# Lessons from a minibinder against a C40 family peptidase

The surface covered by this binder, on a C40 family peptidase from Bacilli, combined a patch of strands, the loops beside it and a helical edge. The binder was a 73-residue miniprotein. All structures and binding effects described here are model predictions, and none was observed experimentally.

Target sequence: MDGGNFHYGELISEYIGGSGANISGDFKIVLAEIEKYQGWPYKWGGKSPTQGFDCSGLTSWGLKQIGIDLPSYALSQYELTEPIDPSQAQPGDLIFFKGTYQSPDHISHVGFYIDENTMYDSENAGIGYHSWKTPYWQQHFAGIHRVKR

Starting binder sequence: QLGLSSYELFKLYEKNKDDPEFQKFLEENKDAIEAKAKAKAQKAVPGIDVSQYNLASVVRMRAYLEYLEKLLQ

Here is the predicted structure of the unmutated complex.
């Protein structure tokens, strides 16, 4: 039996343990768009593909693809969305952080919640999937919010 | 091409990043992988000075993808 795809599929299944994220149709559209920019550097003040993206620019751009208009400003996104108990978080909710740089605002960073360990955001390491369960991100965690539809 | 979504690749990377064989691969290939990541960033945003940007996330993900491809060939 010479099935590279068969052996590959078994290998990948073995490495992917536990439950994966169950991504809804609307957020699939958002992810499909923002994954185009995976690996791009963080760009302060960026809010479009021609400018590049900072944290809130990426979330604002992504949500725009499904008709949701949020300002490209993390504190405003925090104030305009509803707090969610983190145990009820779902892919596509917004995850917020405080004190990730010197700022007069209580909120300094935002990304898309993906699962209990994973966010998708534009951060110093670049645009992509990142763990938010590191000691640093947990120390700065400020809540999970949901866009009201 | 492995047919992995970016999410699946990240989850595999996070689960296996401390594997000594992967760490050896990363160390042996990091300069080449970083060069590829910088070239891609430079192409995406013409005129960017990639030396001033941190691409660590992309380098690790690309390294893990290349590692998996090596294991499957």
């Amino acid at each position: 039996m010479d099935g590279g795809n068969f052996h590959y599929g078994e290998l990948i299944s073995e490495y992917i343990g536990g439950s994966g994220a169950n991504i809804s149709g609307d957020f699939k559209i958002v992810l499909a768009e923002i994954e185009k920019y995976q690996g791009w550097p963080y760009k302060w003040g960026g809010k479009s593909p021609t400018q590049g993206f900072d944290c809130s620019g990426l979330t604002s751009w992504g949500l725009k693809q499904i008709g949701i208009d949020l300002p490209s400003y993390a504190l405003s996104q925090y104030e305009l969305t509803e707090p969610i108990d983190p145990s009820q978080a779902q892919p596509g909710d917004l995850i917020f952080f405080k004190g990730t740089y010197q700022s007069p605002d209580h909120i300094s960073h935002v990304g898309f919640y993906i699962d209990e360990n994973t966010m998708y955001d534009s951060e110093n390491a670049g645009i992509g999937y990142h763990s938010w369960k590191t000691p640093y991100w947990q120390q700065h965690f400020a809540g999970i919010h949901r866009v009201k539809r | 091409q492995l047919g992995l979504s970016s999410y699946e690749l990240f989850k595999l990377y996070e689960k296996n990043k401390d594997d000594p064989e992967f760490q050896k691969f990363l160390e042996e290939n990091k300069d080449a992988i970083e060069a590829k990541a910088k070239a891609k960033a430079q192409k995406a945003v013409p005129g960017i000075d990639v030396s001033q940007y941190n691409l660590a996330s992309v380098v690790r993900m690309r390294a893990y993808l290349e590692y998996l491809e090596k294991l499957l060939q």

At the start, the binder's first helix lay against target I114, D115, T118, Y129 and H130. The binder's third helix and the loop before it met target G39, P41, N124 and A125. Each variant was made from the best design so far, called the template, and compared with it.

## 1. Position 57

Changing S to F at position 57 gave a poorer predicted binder. In the third helix, the serine had hydrogen-bonded to target H130 and, backbone to backbone, to target A125. Phenylalanine kept neither bond and only grazed target Q38, G39, A125 and Y129 as the binder moved. A bulky ring without a hydroxyl probably suited this polar contact badly.

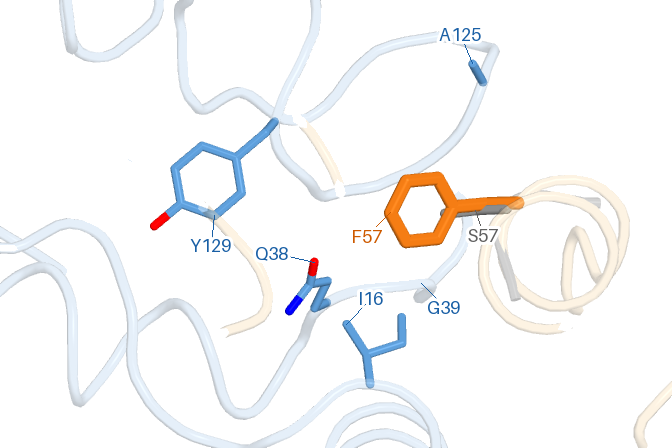
S to F at position 57 near target Q38, G39, A125 and Y129, with the old binder overlaid on the new pose (old side chain gray, new orange, target residues blue). These views use one predicted model apiece and draw its polar contacts as dashes; only those that persist from model to model count as bonds in the text.

## 2. Position 11

With K to S at position 11, predicted binding was reduced. This first-helix lysine had formed a salt bridge with target D115 and a hydrogen bond with target T118. Serine touched target Y15 instead, and was presumably unable to replace the lysine's reach and charge.

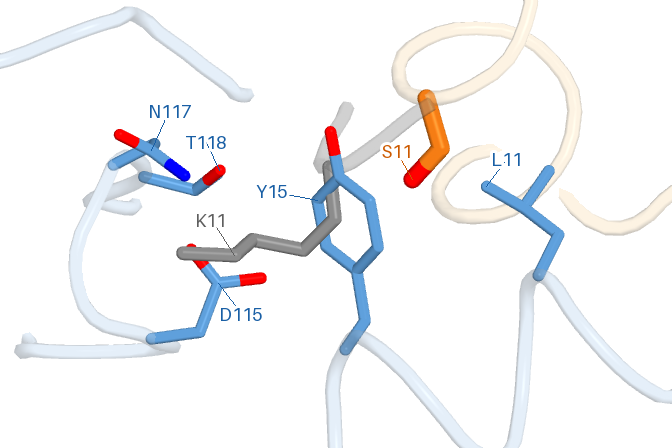
K to S at position 11, with target Y15, D115 and T118.

## 3. Position 4

Predicted binding was essentially unchanged by L to I at position 4. The leucine, in the N-terminal loop, had rested against target I12, whereas isoleucine found no lasting partner. The binder also shifted, and its A44 left target W40, suggesting that these hydrophobic contacts contributed little.

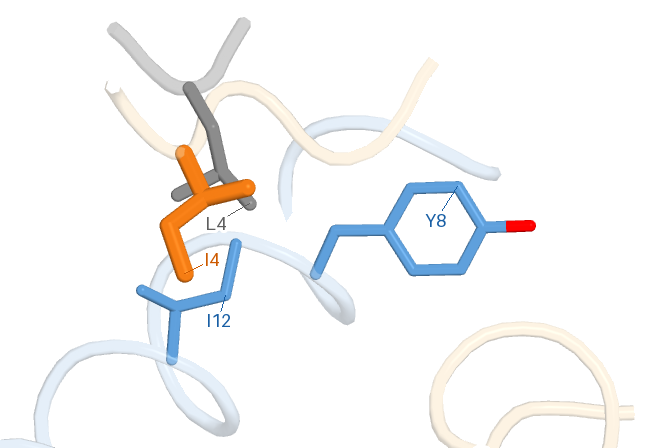
L to I at position 4, with target Y8 and I12.

## 4. Position 14

The change from E to Q at position 14 was predicted to impair binding. Either side chain merely brushed target S131 from the first helix. Elsewhere, binder K15 gained a salt bridge to the target's own E14, but binder L55 left target P41 and binder S57 lost its bond to target H130. Those losses may have mattered; the local contacts offered no explanation.

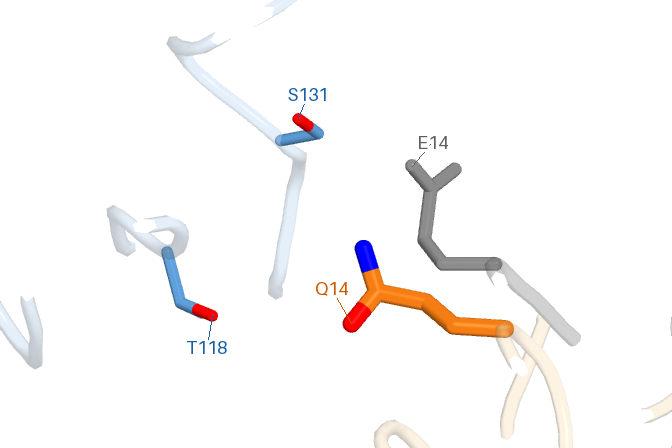
E to Q at position 14, with target T118 and S131.

## 5. Position 10

The variant with F to Y at position 10 underperformed in silico. From the first helix, phenylalanine had nestled against target T118, Y129 and H130. Tyrosine retained these partners and added a hydrogen bond to the backbone of target S131, but the binder shifted and its L55 lost target P41. Accommodating the hydroxyl may have cost more than the bond returned.

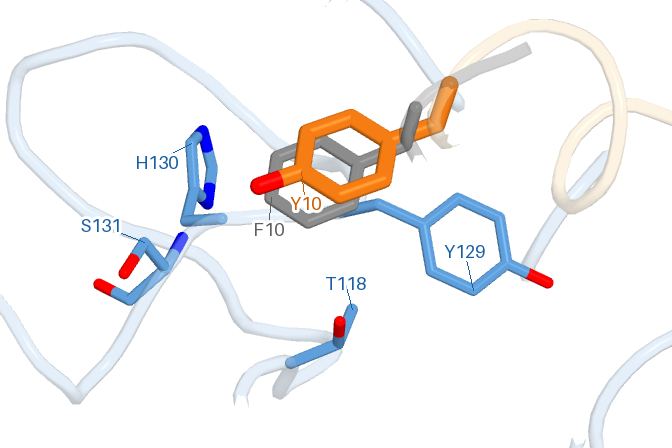
F to Y at position 10, with target T118, Y129, H130 and S131.

## 6. Position 7

Y to R at position 7 was predicted to destabilize the complex. This first-helix tyrosine had lain against target A21, I114 and Y129, hydrogen-bonding to D115 and the A21 backbone. With arginine, the binder could not be placed reliably. A flexible, charged chain was probably a poor substitute for a ring offering both packing and a hydroxyl.

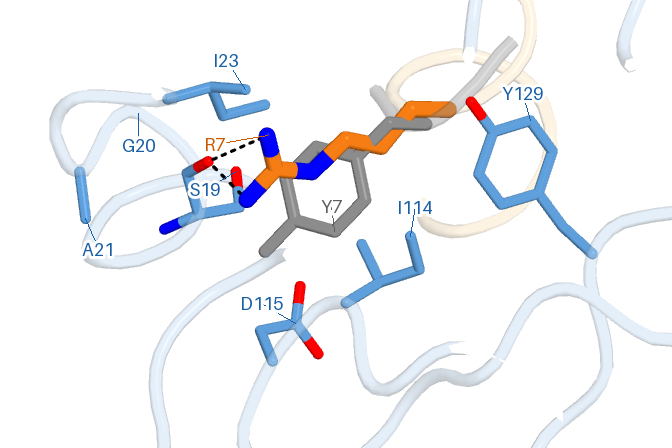
Y to R at position 7, with target A21, I114, D115 and Y129.

## 7. Position 16

N to E at position 16 left predicted binding about the same. Asparagine, in the first helix, had no persistent target partner, and glutamate only skimmed target L11. Binder A41 picked up contact with target P41, to no clear benefit. Position 16 seemed peripheral enough to tolerate the charge, and the starting design remained the template.

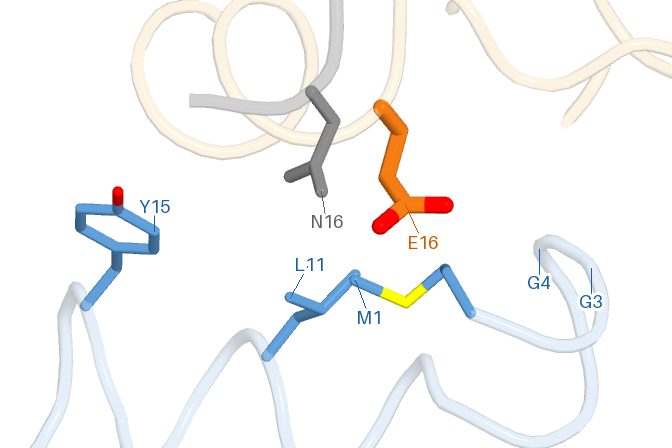
N to E at position 16, with target L11 and Y15.

## 8. Position 10

Changing F to A at position 10 produced a much poorer predicted binder, with no dependable placement on the target. A methyl group could hardly cover target T118, Y129 and H130 as the ring had, which suggested that this packing anchored the first helix.

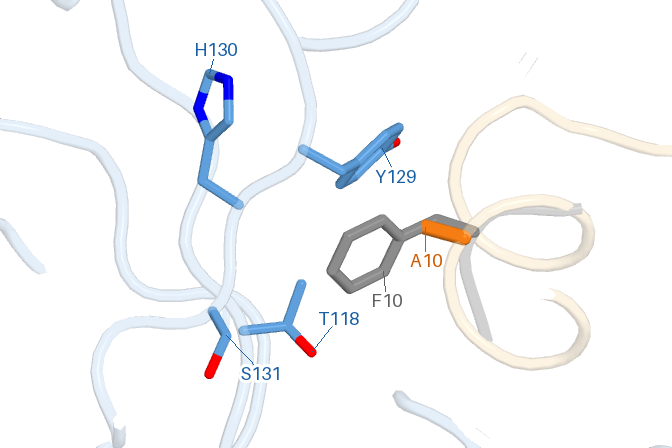
F to A at position 10 near target T118, Y129, H130 and S131, with the variant overlaid on the template's pose.

## 9. Position 53

With Y to A at position 53, predicted binding was greatly improved. Both residues touched target P41 from the loop before the third helix. The binder repositioned, and its L4 and L72 gave up target I12 and Y8, respectively. The contacts alone did not account for the gain, though removing the ring may have let the loop settle more comfortably. This variant became the template.

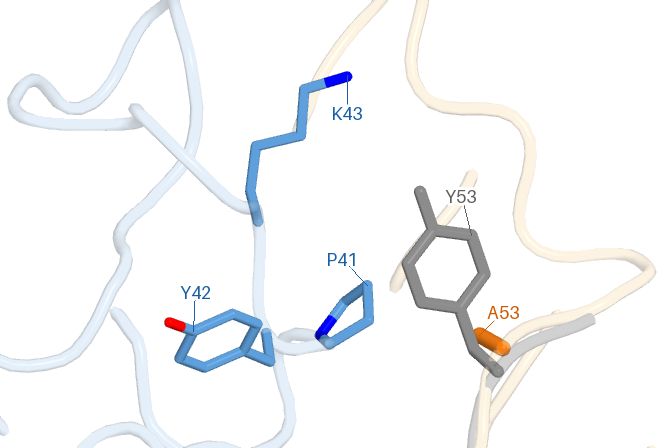
Y to A at position 53, with target P41, Y42 and K43.

## 10. Position 53

A to F at position 53 was predicted to impair binding severely. Phenylalanine reached target W40 as well as P41, but the binder moved. Binder L55 lost target P41, and binder A56 and S57 lost their backbone hydrogen bonds to target A125. As with tyrosine, a ring here seemed to hinder the seating of the neighboring residues.

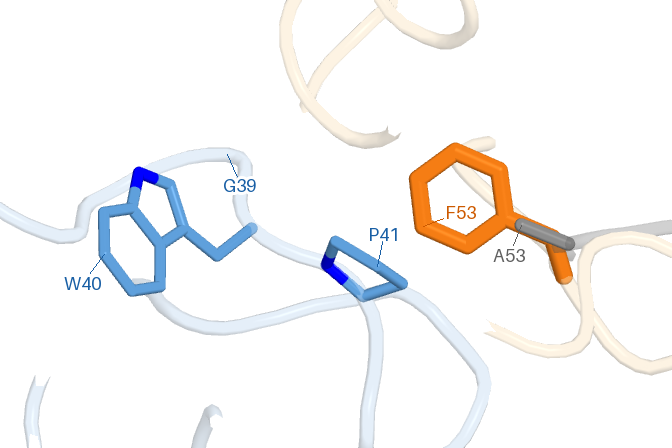
A to F at position 53, with target G39, W40 and P41.

## 11. Position 6

The variant carrying S to N at position 6 underperformed by a wide margin in silico. Serine, early in the first helix, had hydrogen-bonded to target Q38 and touched target Y129. Asparagine kept these interactions and added packing against Q38, while the binder shifted. The contacts did not explain the drop, although the larger amide may have fitted poorly.

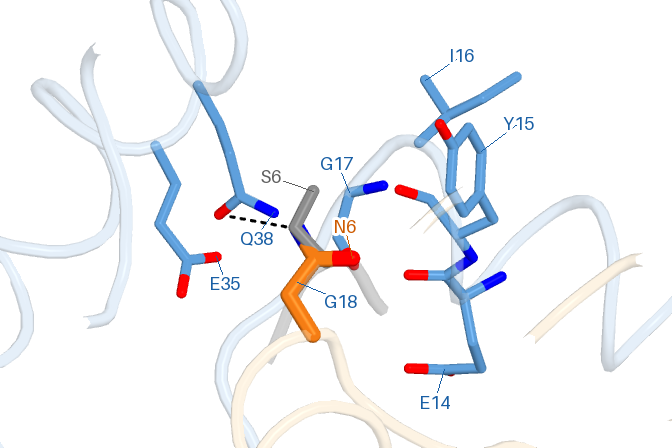
S to N at position 6, with target Y15, E35 and Q38.

## 12. Position 58

V to Y at position 58 was predicted to stabilize the complex. Both third-helix residues lay against target G39, and the binder's placement adjusted. Glycine leaves its backbone exposed, so a flat ring may have covered it better than valine did, though no new partner appeared. This variant became the template, retaining A53.

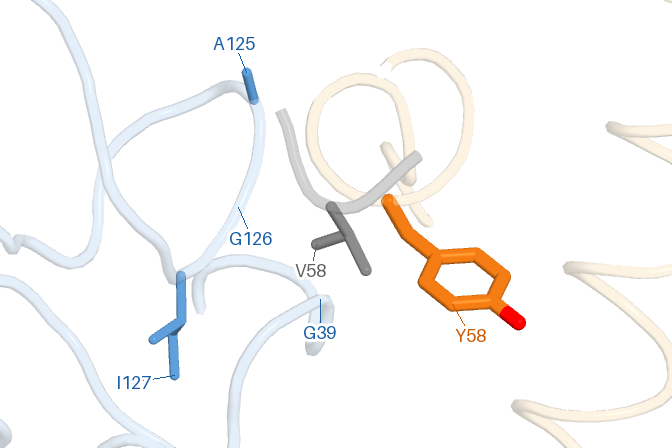
V to Y at position 58, with target G39, A125, G126 and I127.

## 13. Position 10

Predicted binding was sharply reduced by F to S at position 10. The ring's contacts with target T118, Y129 and H130 gave way to an uncertain binding arrangement. Like alanine, serine was probably too small to fill the site.

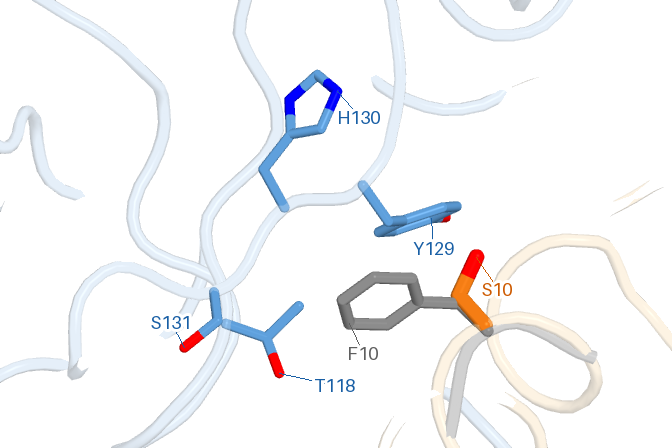
F to S at position 10 near target T118, Y129, H130 and S131, with the variant overlaid on the template's pose.

## 14. Position 11

Changing K to R at position 11 yielded a poorer predicted binder. Arginine kept the charge but abandoned target D115 and T118, instead hydrogen-bonding to the backbone of target G18 and touching G20. As the binder shifted, its first helix gained contacts, but its V45, P46 and N54 lost target P41, W40 and N124, respectively. Together with the serine variant, this suggested that lysine's shape mattered alongside its charge.

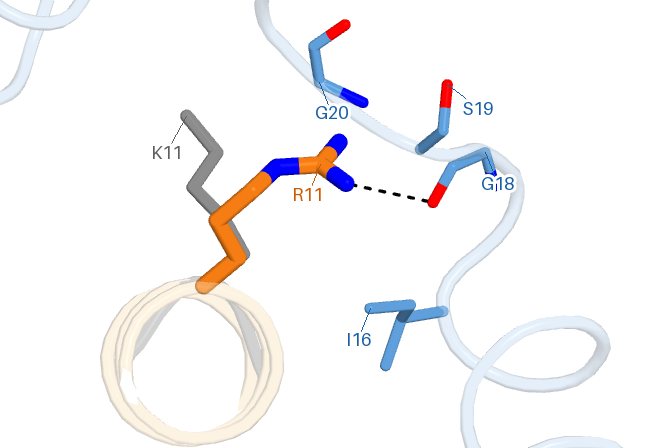
K to R at position 11 near target G18 and G20, with the old binder overlaid on the new pose.

## 15. Position 56

A to L at position 56 was predicted to destabilize the complex greatly. In the third helix, alanine had sat against target A125 and shared a backbone hydrogen bond with it. Leucine lost the bond and made only glancing contact in a shifted complex. Its bulk probably kept the backbones apart.

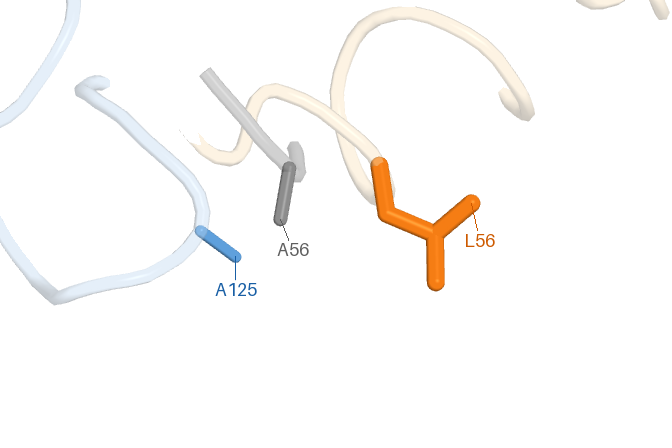
A to L at position 56, with target A125.

## 16. Position 56

With A to V at position 56, predicted binding was reduced. Valine also lost the backbone bond and scarcely reached target A125. The binder moved, bringing its A44 against target W40 while its V45 and P46 left target P41 and W40. The penalty was smaller than with leucine, consistent with limited room here.

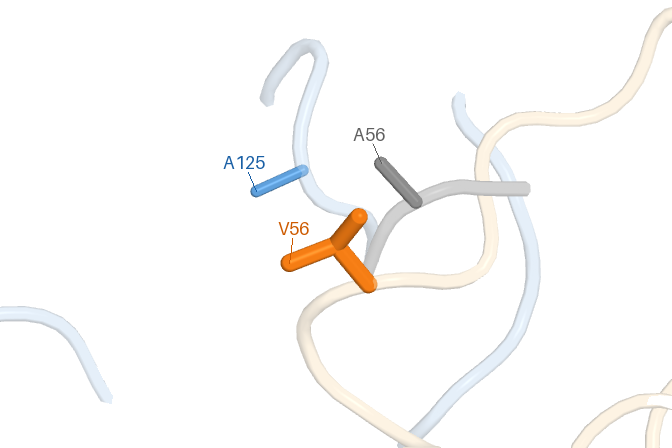
A to V at position 56, with target A125.

## The resulting design

The best design was variant 12, combining Y to A at position 53 with V to Y at position 58. It was a much better predicted binder than the starting design, and its interface was modelled with confidence.

Final binder sequence: QLGLSSYELFKLYEKNKDDPEFQKFLEENKDAIEAKAKAKAQKAVPGIDVSQANLASYVRMRAYLEYLEKLLQ

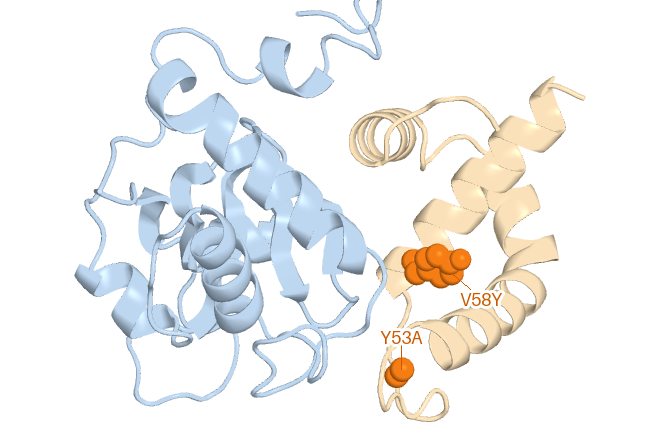
The whole final complex, with the target pale blue, the binder pale orange and the side chains changed from the start as orange spheres.

## What the predictions favor

On the binder's first helix, the predictions favored S6 beside target Q38, Y7 against target I114, D115 and Y129, F10 over target T118, Y129 and H130, and K11 paired with target D115. Even conservative replacements at positions 6, 10 and 11 were disfavored, as were arginine at 7 and small residues at 10. Glutamate was preferred to glutamine at 14, while positions 4 and 16 tolerated the changes tried.

Against the target's loops, the predictions favored small binder residues: A53 at target P41, and A56 and S57 bonded to the backbone of target A125, with S57 also reaching target H130. Binder V45, P46, I48 and L55 supplied nonpolar contacts around target W40 and P41, although they were never varied. Added bulk was favored at position 58, where tyrosine covered target G39, but was best avoided at 53, 56 and 57.